# Antibody mutations against a Chlamydiia TfoX N-terminal domain-containing protein

Target sequence: MSKWKKSSEALVEKFQNCMDVFEELEPRKMFGYPCRFLNGNMLTGLHEENWVLRLAEEDREEIQKLGAKPFEPMGRKMREYVLLPAEILGDETQLKAWIKRSIAFVDALPPK

Starting antibody Fv: VH: QVQLQQWGAGLLKPSETLSLTCAVYGGSFSGYYWSWIRQPPGKGLEWIGEISQSGSTNYNPSLKSRVTMSVDTSKNQFSLKVSSVTAADTAVYFCARSKKDDYVMDVWGKGTTVTVSS VL: QSVLTQPPSASGTPGQRVSISCSGSSSNLFWGLVWWYQQLPGTAPKLLIFPKGDRPSGVPDRFSGSKSGTSASLAISGLRSEDEADYYCAALDDSNLNVVFGTGTKVTVL

This is the structural model for those sequences.
């Protein structure tokens, strides 16, 4: 019961609407949060009020210049993940472009 | 309060099939995943696998070739079978519940001792 | 498959603090999450600490969990005789989404 806060309904709806257009991705919930997987590898998901995205190192460096923050669900950085900044979340075209970069990275990982 | 009751044969000969059943009382069967865990005498816990209400399974790779789980939603029951048992399968077997996407087992059965003669 | 290593035993006298480590590879654990179970002698395990470090209802506040990278720790402050039990950490292996238990720690109250 005393766990991470649930994502707001508005954020969940936005995530599902955006991610549903990527039909190759498998929807799953992880610890109560909606997520998307590709070939058994996690690609993106929600954590509390944040939208988490898995990216290659060069893309992480680029998106950090746009205000992305490290993902630290346990107080320590999870290397391959970033929190999407508000500027990207507020621009559907940019958001989908970054998701496509994530797909390219995760698709190259060994299947699980 | 949710309670898990489990039963099955406790004494087996090598090569037989272990078969255990767990029934869910005092709570909903839907919205949860149902797990089996075992503990050899004096040793630690080993996760065997889980099954959803719809019958989707996920098994420990080291046991996957010998393990089958099933559900009977009309009886709020789920079952474990382990084929071709040996003395290494001697353990206390627990059933447990986790919330659908949580993997954290919050309710456990009391355990069933299974002994495989050597 | 991931291995979560714990010390085989830990001990203390009543009132002392005991800490139990849980070590594993964070690259193989989903989000590096670790949670804890207590197993009293002759009983089934009981959930003790959630992945975030919270306690379920009914678990005393002298139990606490913490994390540093791939290592997690369970602390028992104000040790009591009823804390004599086996303690297991658990995590999710991210390669196949299996639950992995730690090797277990027997806590003895002297």
């Amino acid at each position: 019961m005393s766990k991470w806060k649930k994502s707001s309904e508005a954020l969940v709806e936005k995530f599902q609407n955006c991610m549903d257009v990527f039909e190759e991705l498998e929807p799953r919930k992880m610890f109560g949060y909606p997520c998307r997987f590709l070939n058994g590898n996690m690609l993106t998901g929600l954590h509390e009020e944040n939208w988490v995205l898995r990216l290659a190192e060069e893309d992480r460096e680029e998106i950090q210049k746009l205000g992305a923050k490290p993902f630290e669900p346990m107080g320590r950085k999870m290397r391959e993940y970033v929190l999407l900044p508000a500027e990207i979340l507020g621009d559907e075209t940019q958001l989908k472009a970054w998701i496509k970069r994530s797909i390219a990275f995760v698709d190259a990982l060994p299947p699980k | 309060q949710v309670q898990l009751q489990q039963w099955g044969a406790g004494l087996l000969k090598p090569s037989e099939t272990l078969s255990l059943t767990c029934a869910v009382y005092g709570g909903s069967f839907s919205g949860y995943y149902w797990s089996w865990i075992r503990q050899p005498p004096g040793k630690g816990l080993e996760w065997i696998g889980e099954i959803s209400q719809s019958g989707s399974t996920n098994y420990n790779p080291s046991l996957k070739s010998r393990v089958t789980m099933s559900v009977d939603t009309s009886k709020n029951q789920f079952s474990l079978k382990v084929s071709s048992v040996t003395a290494a399968d001697t353990a206390v077997y627990f059933c447990a519940r986790s919330k659908k996407d949580d993997y954290v087992m919050d309710v456990w059965g009391k355990g069933t001792t299974v002994t495989v003669s050597s | 498959q991931s291995v979560l290593t714990q010390p085989p035993s830990a001990s203390g006298t009543p009132g002392q603090r005991v800490s139990i480590s849980c070590s594993g590879s964070s690259s193989n654990l989903f989000w590096g999450l670790v949670w804890w179970y207590q197993q009293l002698p002759g009983t089934a395990p009981k959930l003790l600490i959630f992945p975030k470090g919270d306690r379920p209802s009914g678990v005393p506040d002298r139990f606490s969990g913490s994390k540093s990278g791939t290592s997690a720790s369970l602390a028992i402050s104000g040790l009591r005789s009823e804390d004599e039990a086996d303690y297991y950490c658990a995590a999710l292996d991210d390669s196949n989404l299996n639950v992995v238990f730690g090797t277990g720690t027997k806590v003895t109250v002297l």

The site on this TfoX domain protein combines strands and loops, with aromatic residues and methionines alongside lysines and arginines. All structures and outcomes here are a model's predictions, plausible but untested by experiment. Numbering is sequential along each chain, and each candidate is made from the incumbent, the best design so far.

## Candidate 1

Light-chain Phe30Leu and Lys52Ala shrink side chains in CDR-L1 and CDR-L2. The starting design has no reliable placement on the target, so its contacts are unknown. The candidate ranks lower and is dropped. It is also unplaced, leaving the loss unexplained.

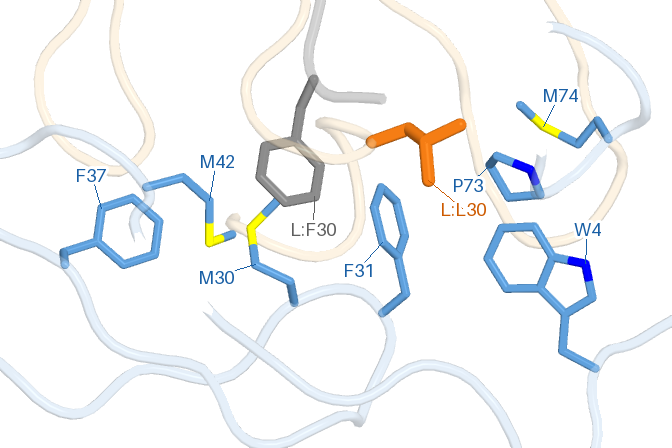
Light-chain Phe30Leu near target Met30, Phe31 and Met42, with the old side chain gray, the new orange and the target blue. Throughout, dashed lines are the polar contacts of just the one model drawn; the text follows the consensus of the predictions, so the two can differ.

## Candidate 2

Light-chain Leu92Gly and Leu97Phe remove one CDR-L3 side chain and enlarge another, both without known contacts. Predicted binding is reduced, and the starting design stays. No dependable pose emerges to suggest why.

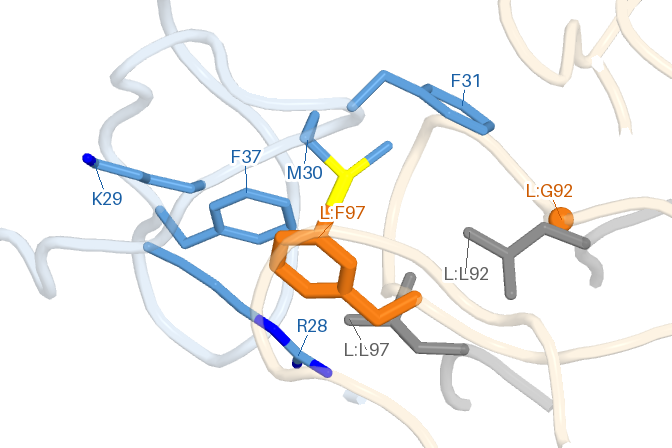
Light-chain Leu92Gly and Leu97Phe near target Arg28, Phe31 and Phe37.

## Candidate 3

Heavy-chain Asp101Glu in CDR-H3 joins light-chain Leu33Phe and Lys52Met, again at positions without known contacts. This candidate is far superior by the score and becomes the incumbent.

A defined complex appears. Heavy-chain Glu101 lies against target Lys29 and forms a backbone hydrogen bond with target Phe31. Light-chain Phe33 meets target Trp4, Phe31, Tyr33 and His47, while light-chain Met52 rests on target Trp4 and Tyr33. An added ring and an uncharged side chain plausibly suit this aromatic patch, though no mutation is isolated.

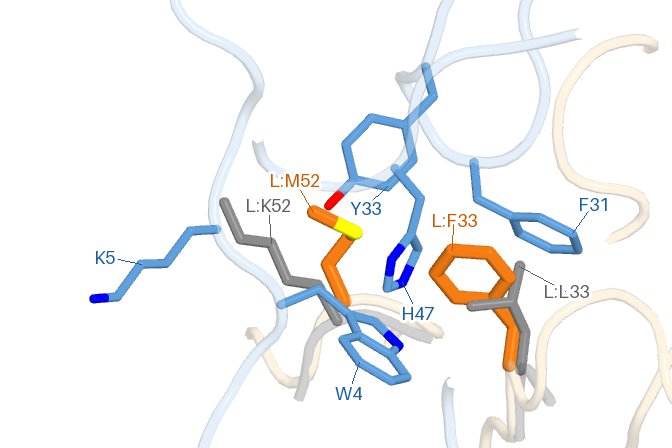
Light-chain Lys52Met and Leu33Phe, superimposed near target Trp4, Phe31 and Tyr33.

## Candidate 4

Light-chain Asp54Ser replaces a salt-bridge partner of target Lys3, and light-chain Asp94Met replaces a residue grazing target Met78, Tyr81 and Lys112. Predicted binding is greatly reduced. The pose becomes uncertain, perhaps because these acids complement the target's lysines.

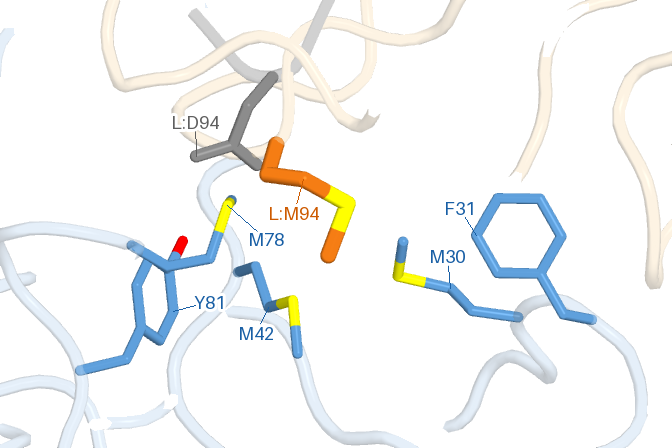
Light-chain Asp94Met near target Met78 and Tyr81.

## Candidate 5

Light-chain Ser26Met and Ser95Trp enlarge serines that respectively contact target Arg76 and make a backbone hydrogen bond to target Lys112. Predicted binding is essentially unchanged, and the incumbent stays.

Light-chain Met26 only brushes target Met74 and Met78. Light-chain Trp95 keeps the bond, which probably needs no particular side chain. Gains and losses elsewhere may cancel.

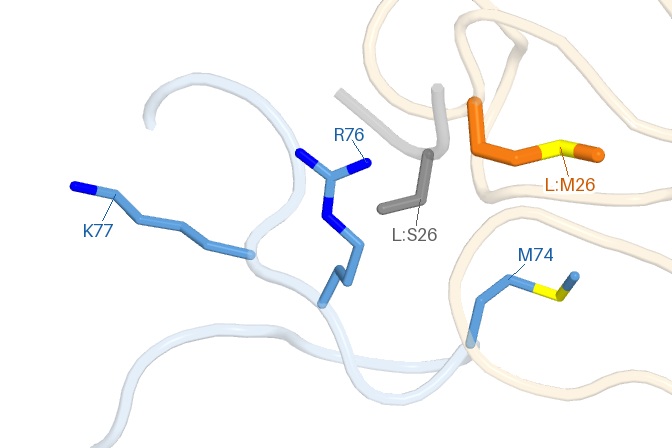
Light-chain Ser26Met near target Met74 and Arg76.

## Candidate 6

Light-chain Ser26Tyr, Phe30Tyr and Trp31Asn alter CDR-L1. The serine touches target Arg76, and the phenylalanine target Met30, Phe31 and Met42. The tryptophan nestles among target Met42, Gly45, His47, Val52, Phe71, Met78 and Tyr81.

The result is a much poorer predicted binder, without a settled pose. More polar residues at light-chain 30 and 31 likely fit this largely hydrophobic surface badly.

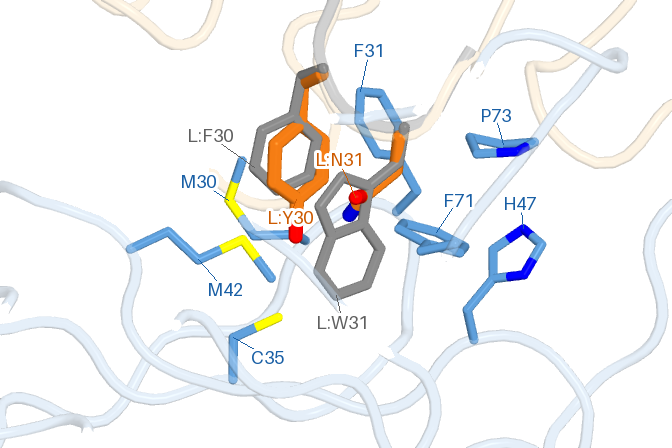
Light-chain Trp31Asn and Phe30Tyr near target Met30, Met42 and Phe71.

## Candidate 7

Light-chain Gly32Met adds bulk where glycine skims target Trp4, Pro73 and Met74, while light-chain Met52Asp changes the residue against target Trp4 and Tyr33. The candidate ranks far lower and cannot be placed reliably. Crowding, or charge against aromatic rings, could be responsible.

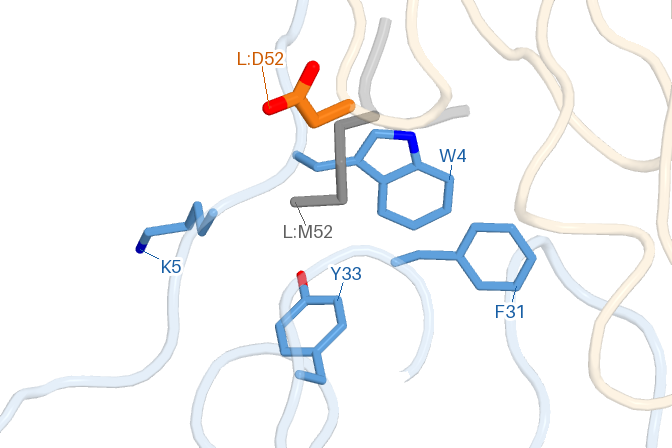
Light-chain Met52Asp near target Trp4 and Tyr33.

## Candidate 8

Heavy-chain Glu101Lys reverses the charge beside target Lys29. Light-chain Leu97Thr changes a marginal contact with target Arg28, Phe37 and Gly40. Together they are expected to reduce affinity sharply. The pose is no longer dependable, possibly through repulsion between the lysines.

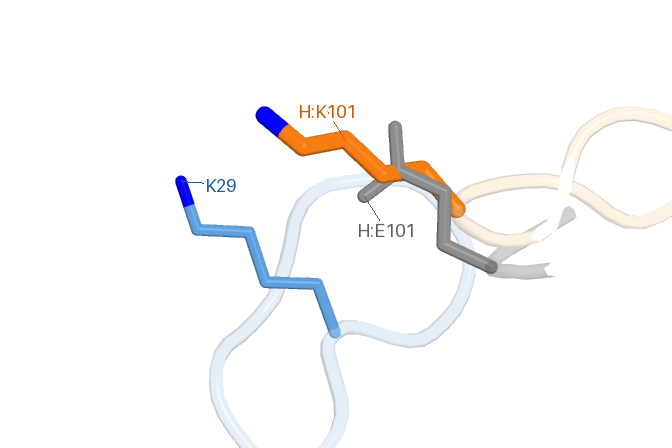
Heavy-chain Glu101Lys, superimposed beside target Lys29.

## Candidate 9

Light-chain Ser26Glu changes the serine against target Arg76, and light-chain Asp93Glu lengthens an acid with no lasting target contact. Predicted binding is improved, and both mutations are carried forward.

Light-chain Glu26 only grazes target Arg76, and light-chain Glu93 still has no steady partner. Attraction to the arginine may help, but the contacts do not explain the gain.

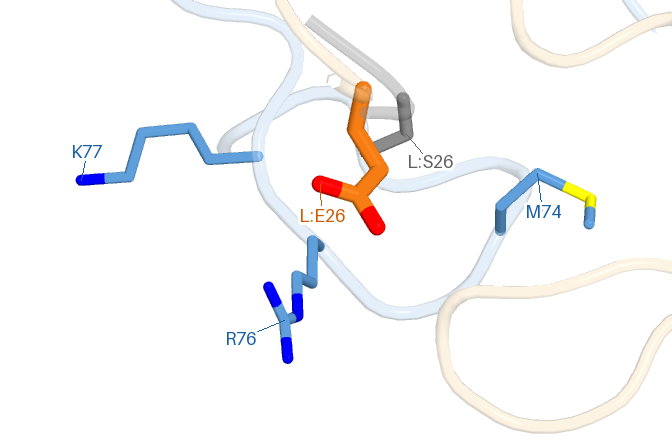
Light-chain Ser26Glu near target Arg76 and Lys77.

## Candidate 10

Heavy-chain Asp102Asn accompanies light-chain Met52Lys and Leu97Ile. The aspartate contacts target Phe31, and the leucine brushes target Arg28 and Phe37. The methionine, still against target Trp4 and Tyr33, also shares a backbone hydrogen bond with that tryptophan in this incumbent.

The candidate is far inferior by the score, with no clear pose. As in candidate 7, charge at light-chain 52 is a suspect.

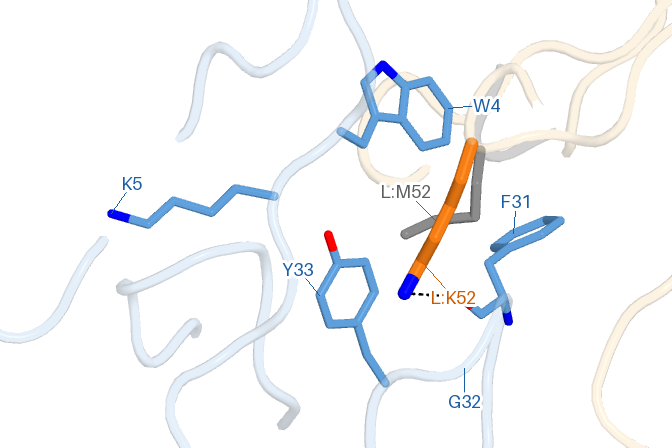
Light-chain Met52Lys near target Trp4, Lys5 and Tyr33.

## Candidate 11

Heavy-chain Tyr103Trp replaces a residue that hydrogen-bonds to target Arg28 and touches target Met30. Light-chain Phe30Tyr adds a hydroxyl to the ring against target Met30, Phe31 and Met42. Predicted binding is strongly reduced.

Both new rings contact target Met30 and Phe31, but the old residues' links to target Arg28 and Met42 are gone. A hydroxyl seems useful beside the arginine and unwelcome among the methionines.

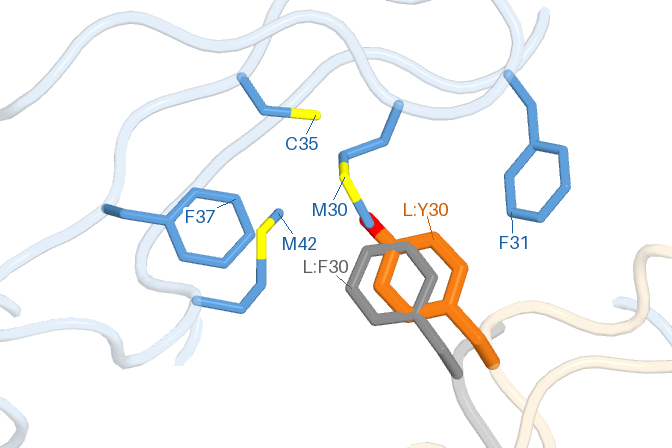
Light-chain Phe30Tyr near target Met30, Phe31 and Met42.

## Candidate 12

Heavy-chain Glu101Asp and light-chain Glu26Ser restore starting residues, the first against target Lys29 and Phe31, the second near target Arg76. The pair ranks far lower.

Heavy-chain Asp101 keeps the same contacts, light-chain Ser26 meets target Met74, and light-chain Asp94 loses a hydrogen bond to target Tyr81. Shorter reach and less negative charge may weaken attraction to the basic site.

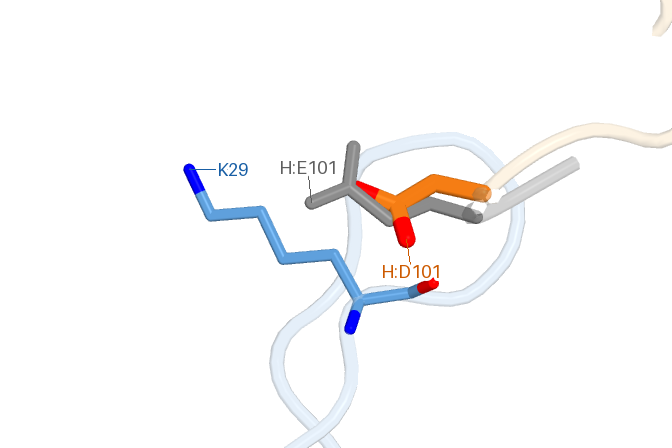
Heavy-chain Glu101Asp beside target Lys29.

## Candidate 13

Heavy-chain Phe29Leu changes a CDR-H1 residue without persistent target contact, and light-chain Leu29Ile reshapes one that skims target Met78. This is a better predicted binder and the new incumbent.

Neither position changes its contacts. Elsewhere, heavy-chain Tyr33 gains a hydrogen bond to target Arg28 and light-chain Asp94 settles against target Met78, while some packing with target Met30 and Leu46 is lost. The benefit may come indirectly from loop shape.

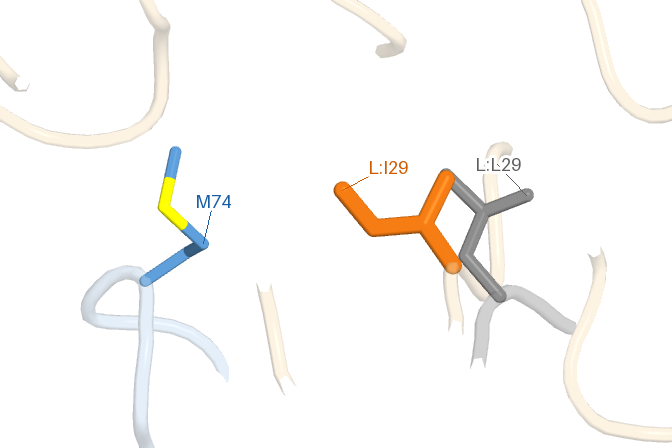
Light-chain Leu29Ile near target Met74.

## Candidate 14

Heavy-chain Glu101Asp shortens the acid beside target Lys29, while light-chain Phe33Leu removes the ring contacting target Trp4, Phe31, Tyr33 and His47. These mutations are expected to reduce affinity greatly.

The acid again keeps its contacts, but light-chain Leu33 misses target Tyr33 and His47, and light-chain Met52 loses its backbone bond to target Trp4. Poorer coverage of the aromatic patch is a likely contributor.

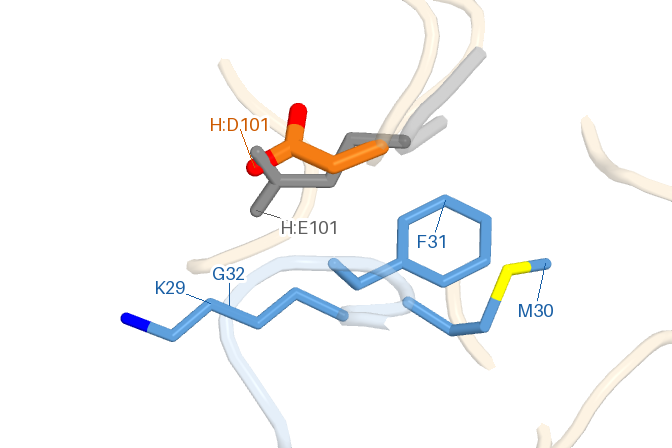
Heavy-chain Glu101Asp near target Lys29 and Phe31.

## Candidate 15

Light-chain Phe30Met, Pro51Trp and Leu97Gly come together. The phenylalanine contacts target Met30, Phe31 and Met42, the proline target Phe31, and the leucine, faintly, target Arg28 and Phe37. By the score, the candidate is far inferior. Its placement is uncertain, perhaps from lost aromatic packing or crowding by tryptophan.

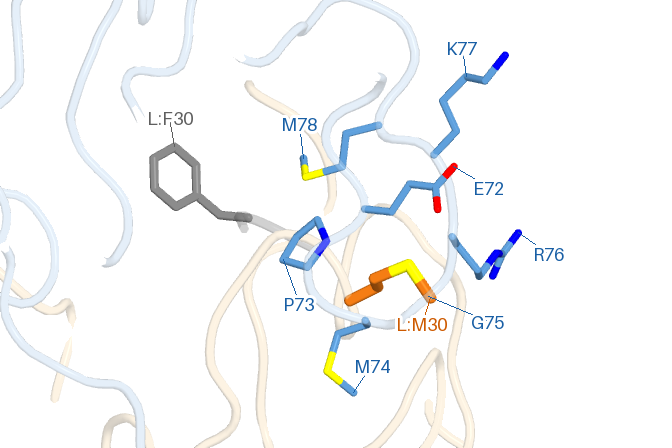
Light-chain Phe30Met, superimposed near target Pro73, Met74 and Met78.

## Candidate 16

Light-chain Pro51Leu and Leu92Met change residues against target Phe31, and light-chain Asp54Ser replaces the acid paired with target Lys3. A much poorer predicted binder results.

Light-chain Leu51 still contacts target Phe31, but light-chain Met92 scarcely reaches it and light-chain Ser54 has no steady partner. The missing salt bridge probably contributes, along with hydrogen bonds lost elsewhere to target Arg28 and Trp4.

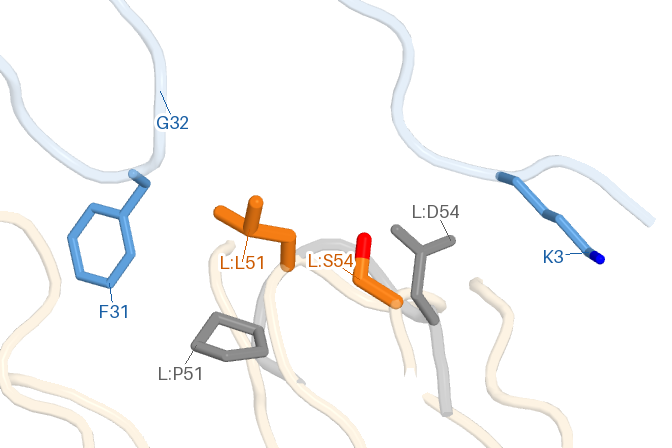
Light-chain Pro51Leu and Asp54Ser near target Lys3 and Phe31.

## Candidate 17

Light-chain Trp31Ile and Met52Val introduce branched side chains. The tryptophan's partners include target Met42, His47 and Phe71, and the methionine's are target Trp4 and Tyr33. The candidate ranks far lower and lacks a trustworthy pose. Hydrophobicity alone appears insufficient without matching reach and shape.

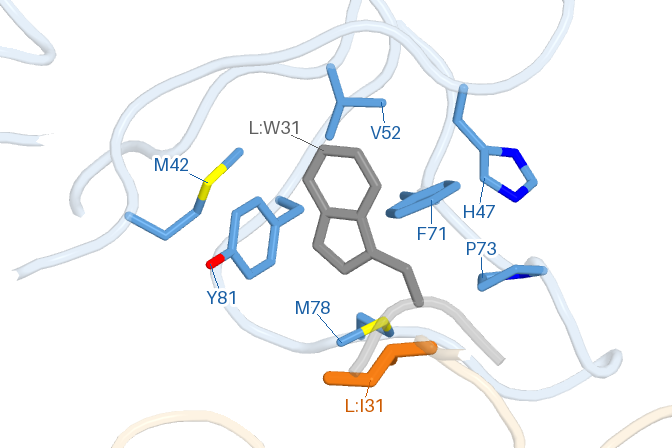
Light-chain Trp31Ile, superimposed near target Met42, His47 and Phe71.

## Candidate 18

Light-chain Phe30Ala and Trp31Phe shrink the neighboring aromatics that share target Met42. Predicted binding is greatly reduced. No convincing pose remains, plausibly because the smaller pair leaves hydrophobic surface uncovered.

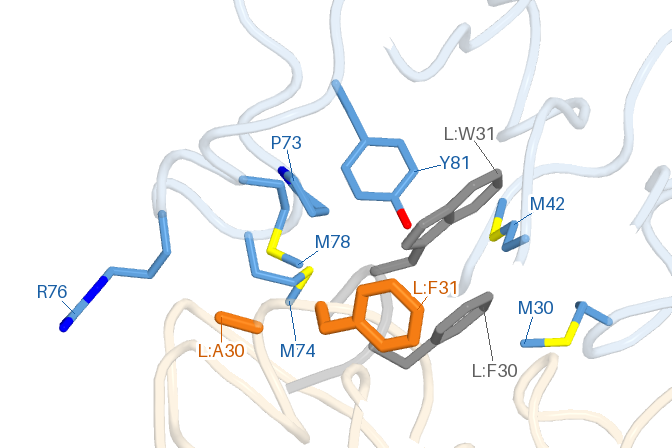
Light-chain Phe30Ala and Trp31Phe near target Met30, Met42 and Met78.

## The resulting design

Candidate 13 is best overall, ranking far higher than the start, with moderate confidence in its predicted interface. It carries heavy-chain Phe29Leu and Asp101Glu, plus light-chain Ser26Glu, Leu29Ile, Leu33Phe, Lys52Met and Asp93Glu.

Final sequence: VH: QVQLQQWGAGLLKPSETLSLTCAVYGGSLSGYYWSWIRQPPGKGLEWIGEISQSGSTNYNPSLKSRVTMSVDTSKNQFSLKVSSVTAADTAVYFCARSKKEDYVMDVWGKGTTVTVSS VL: QSVLTQPPSASGTPGQRVSISCSGSESNIFWGFVWWYQQLPGTAPKLLIFPMGDRPSGVPDRFSGSKSGTSASLAISGLRSEDEADYYCAALEDSNLNVVFGTGTKVTVL

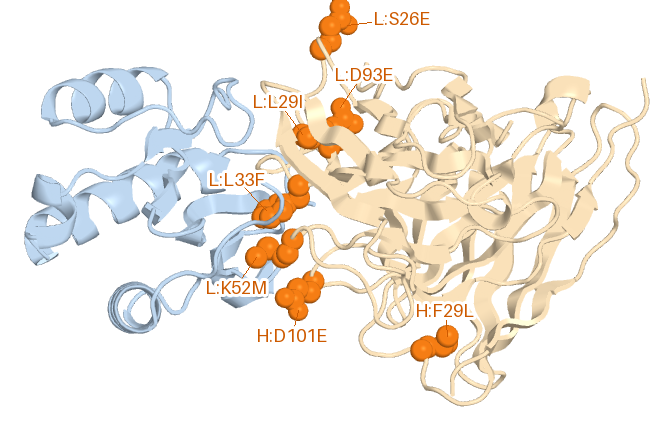
The final complex, with the target pale blue, the binder pale orange and side chains differing from the start as orange spheres.

## What the predictions favor

Because every candidate combines mutations, preferences at single positions are inferences. The predictions favor large nonpolar side chains at the center: light-chain Phe30 and Trp31 around target Met42, and light-chain Phe33 and Met52 against target Trp4 and Tyr33. Light-chain Trp35, Pro51 and Leu92 help enclose target Phe31.

Around this core, they favor acids near basic residues: heavy-chain Glu101 by target Lys29, light-chain Asp54 by target Lys3 and, less certainly, light-chain Glu26 by target Arg76. Heavy-chain Tyr33 and Tyr103 supply hydrogen bonds to target Arg28.

They argue against smaller or more polar residues at light-chain 30 and 31, charge at light-chain 52, losing the ring at light-chain 33 or the acid at light-chain 54, and shortening or reversing the charge of heavy-chain Glu101.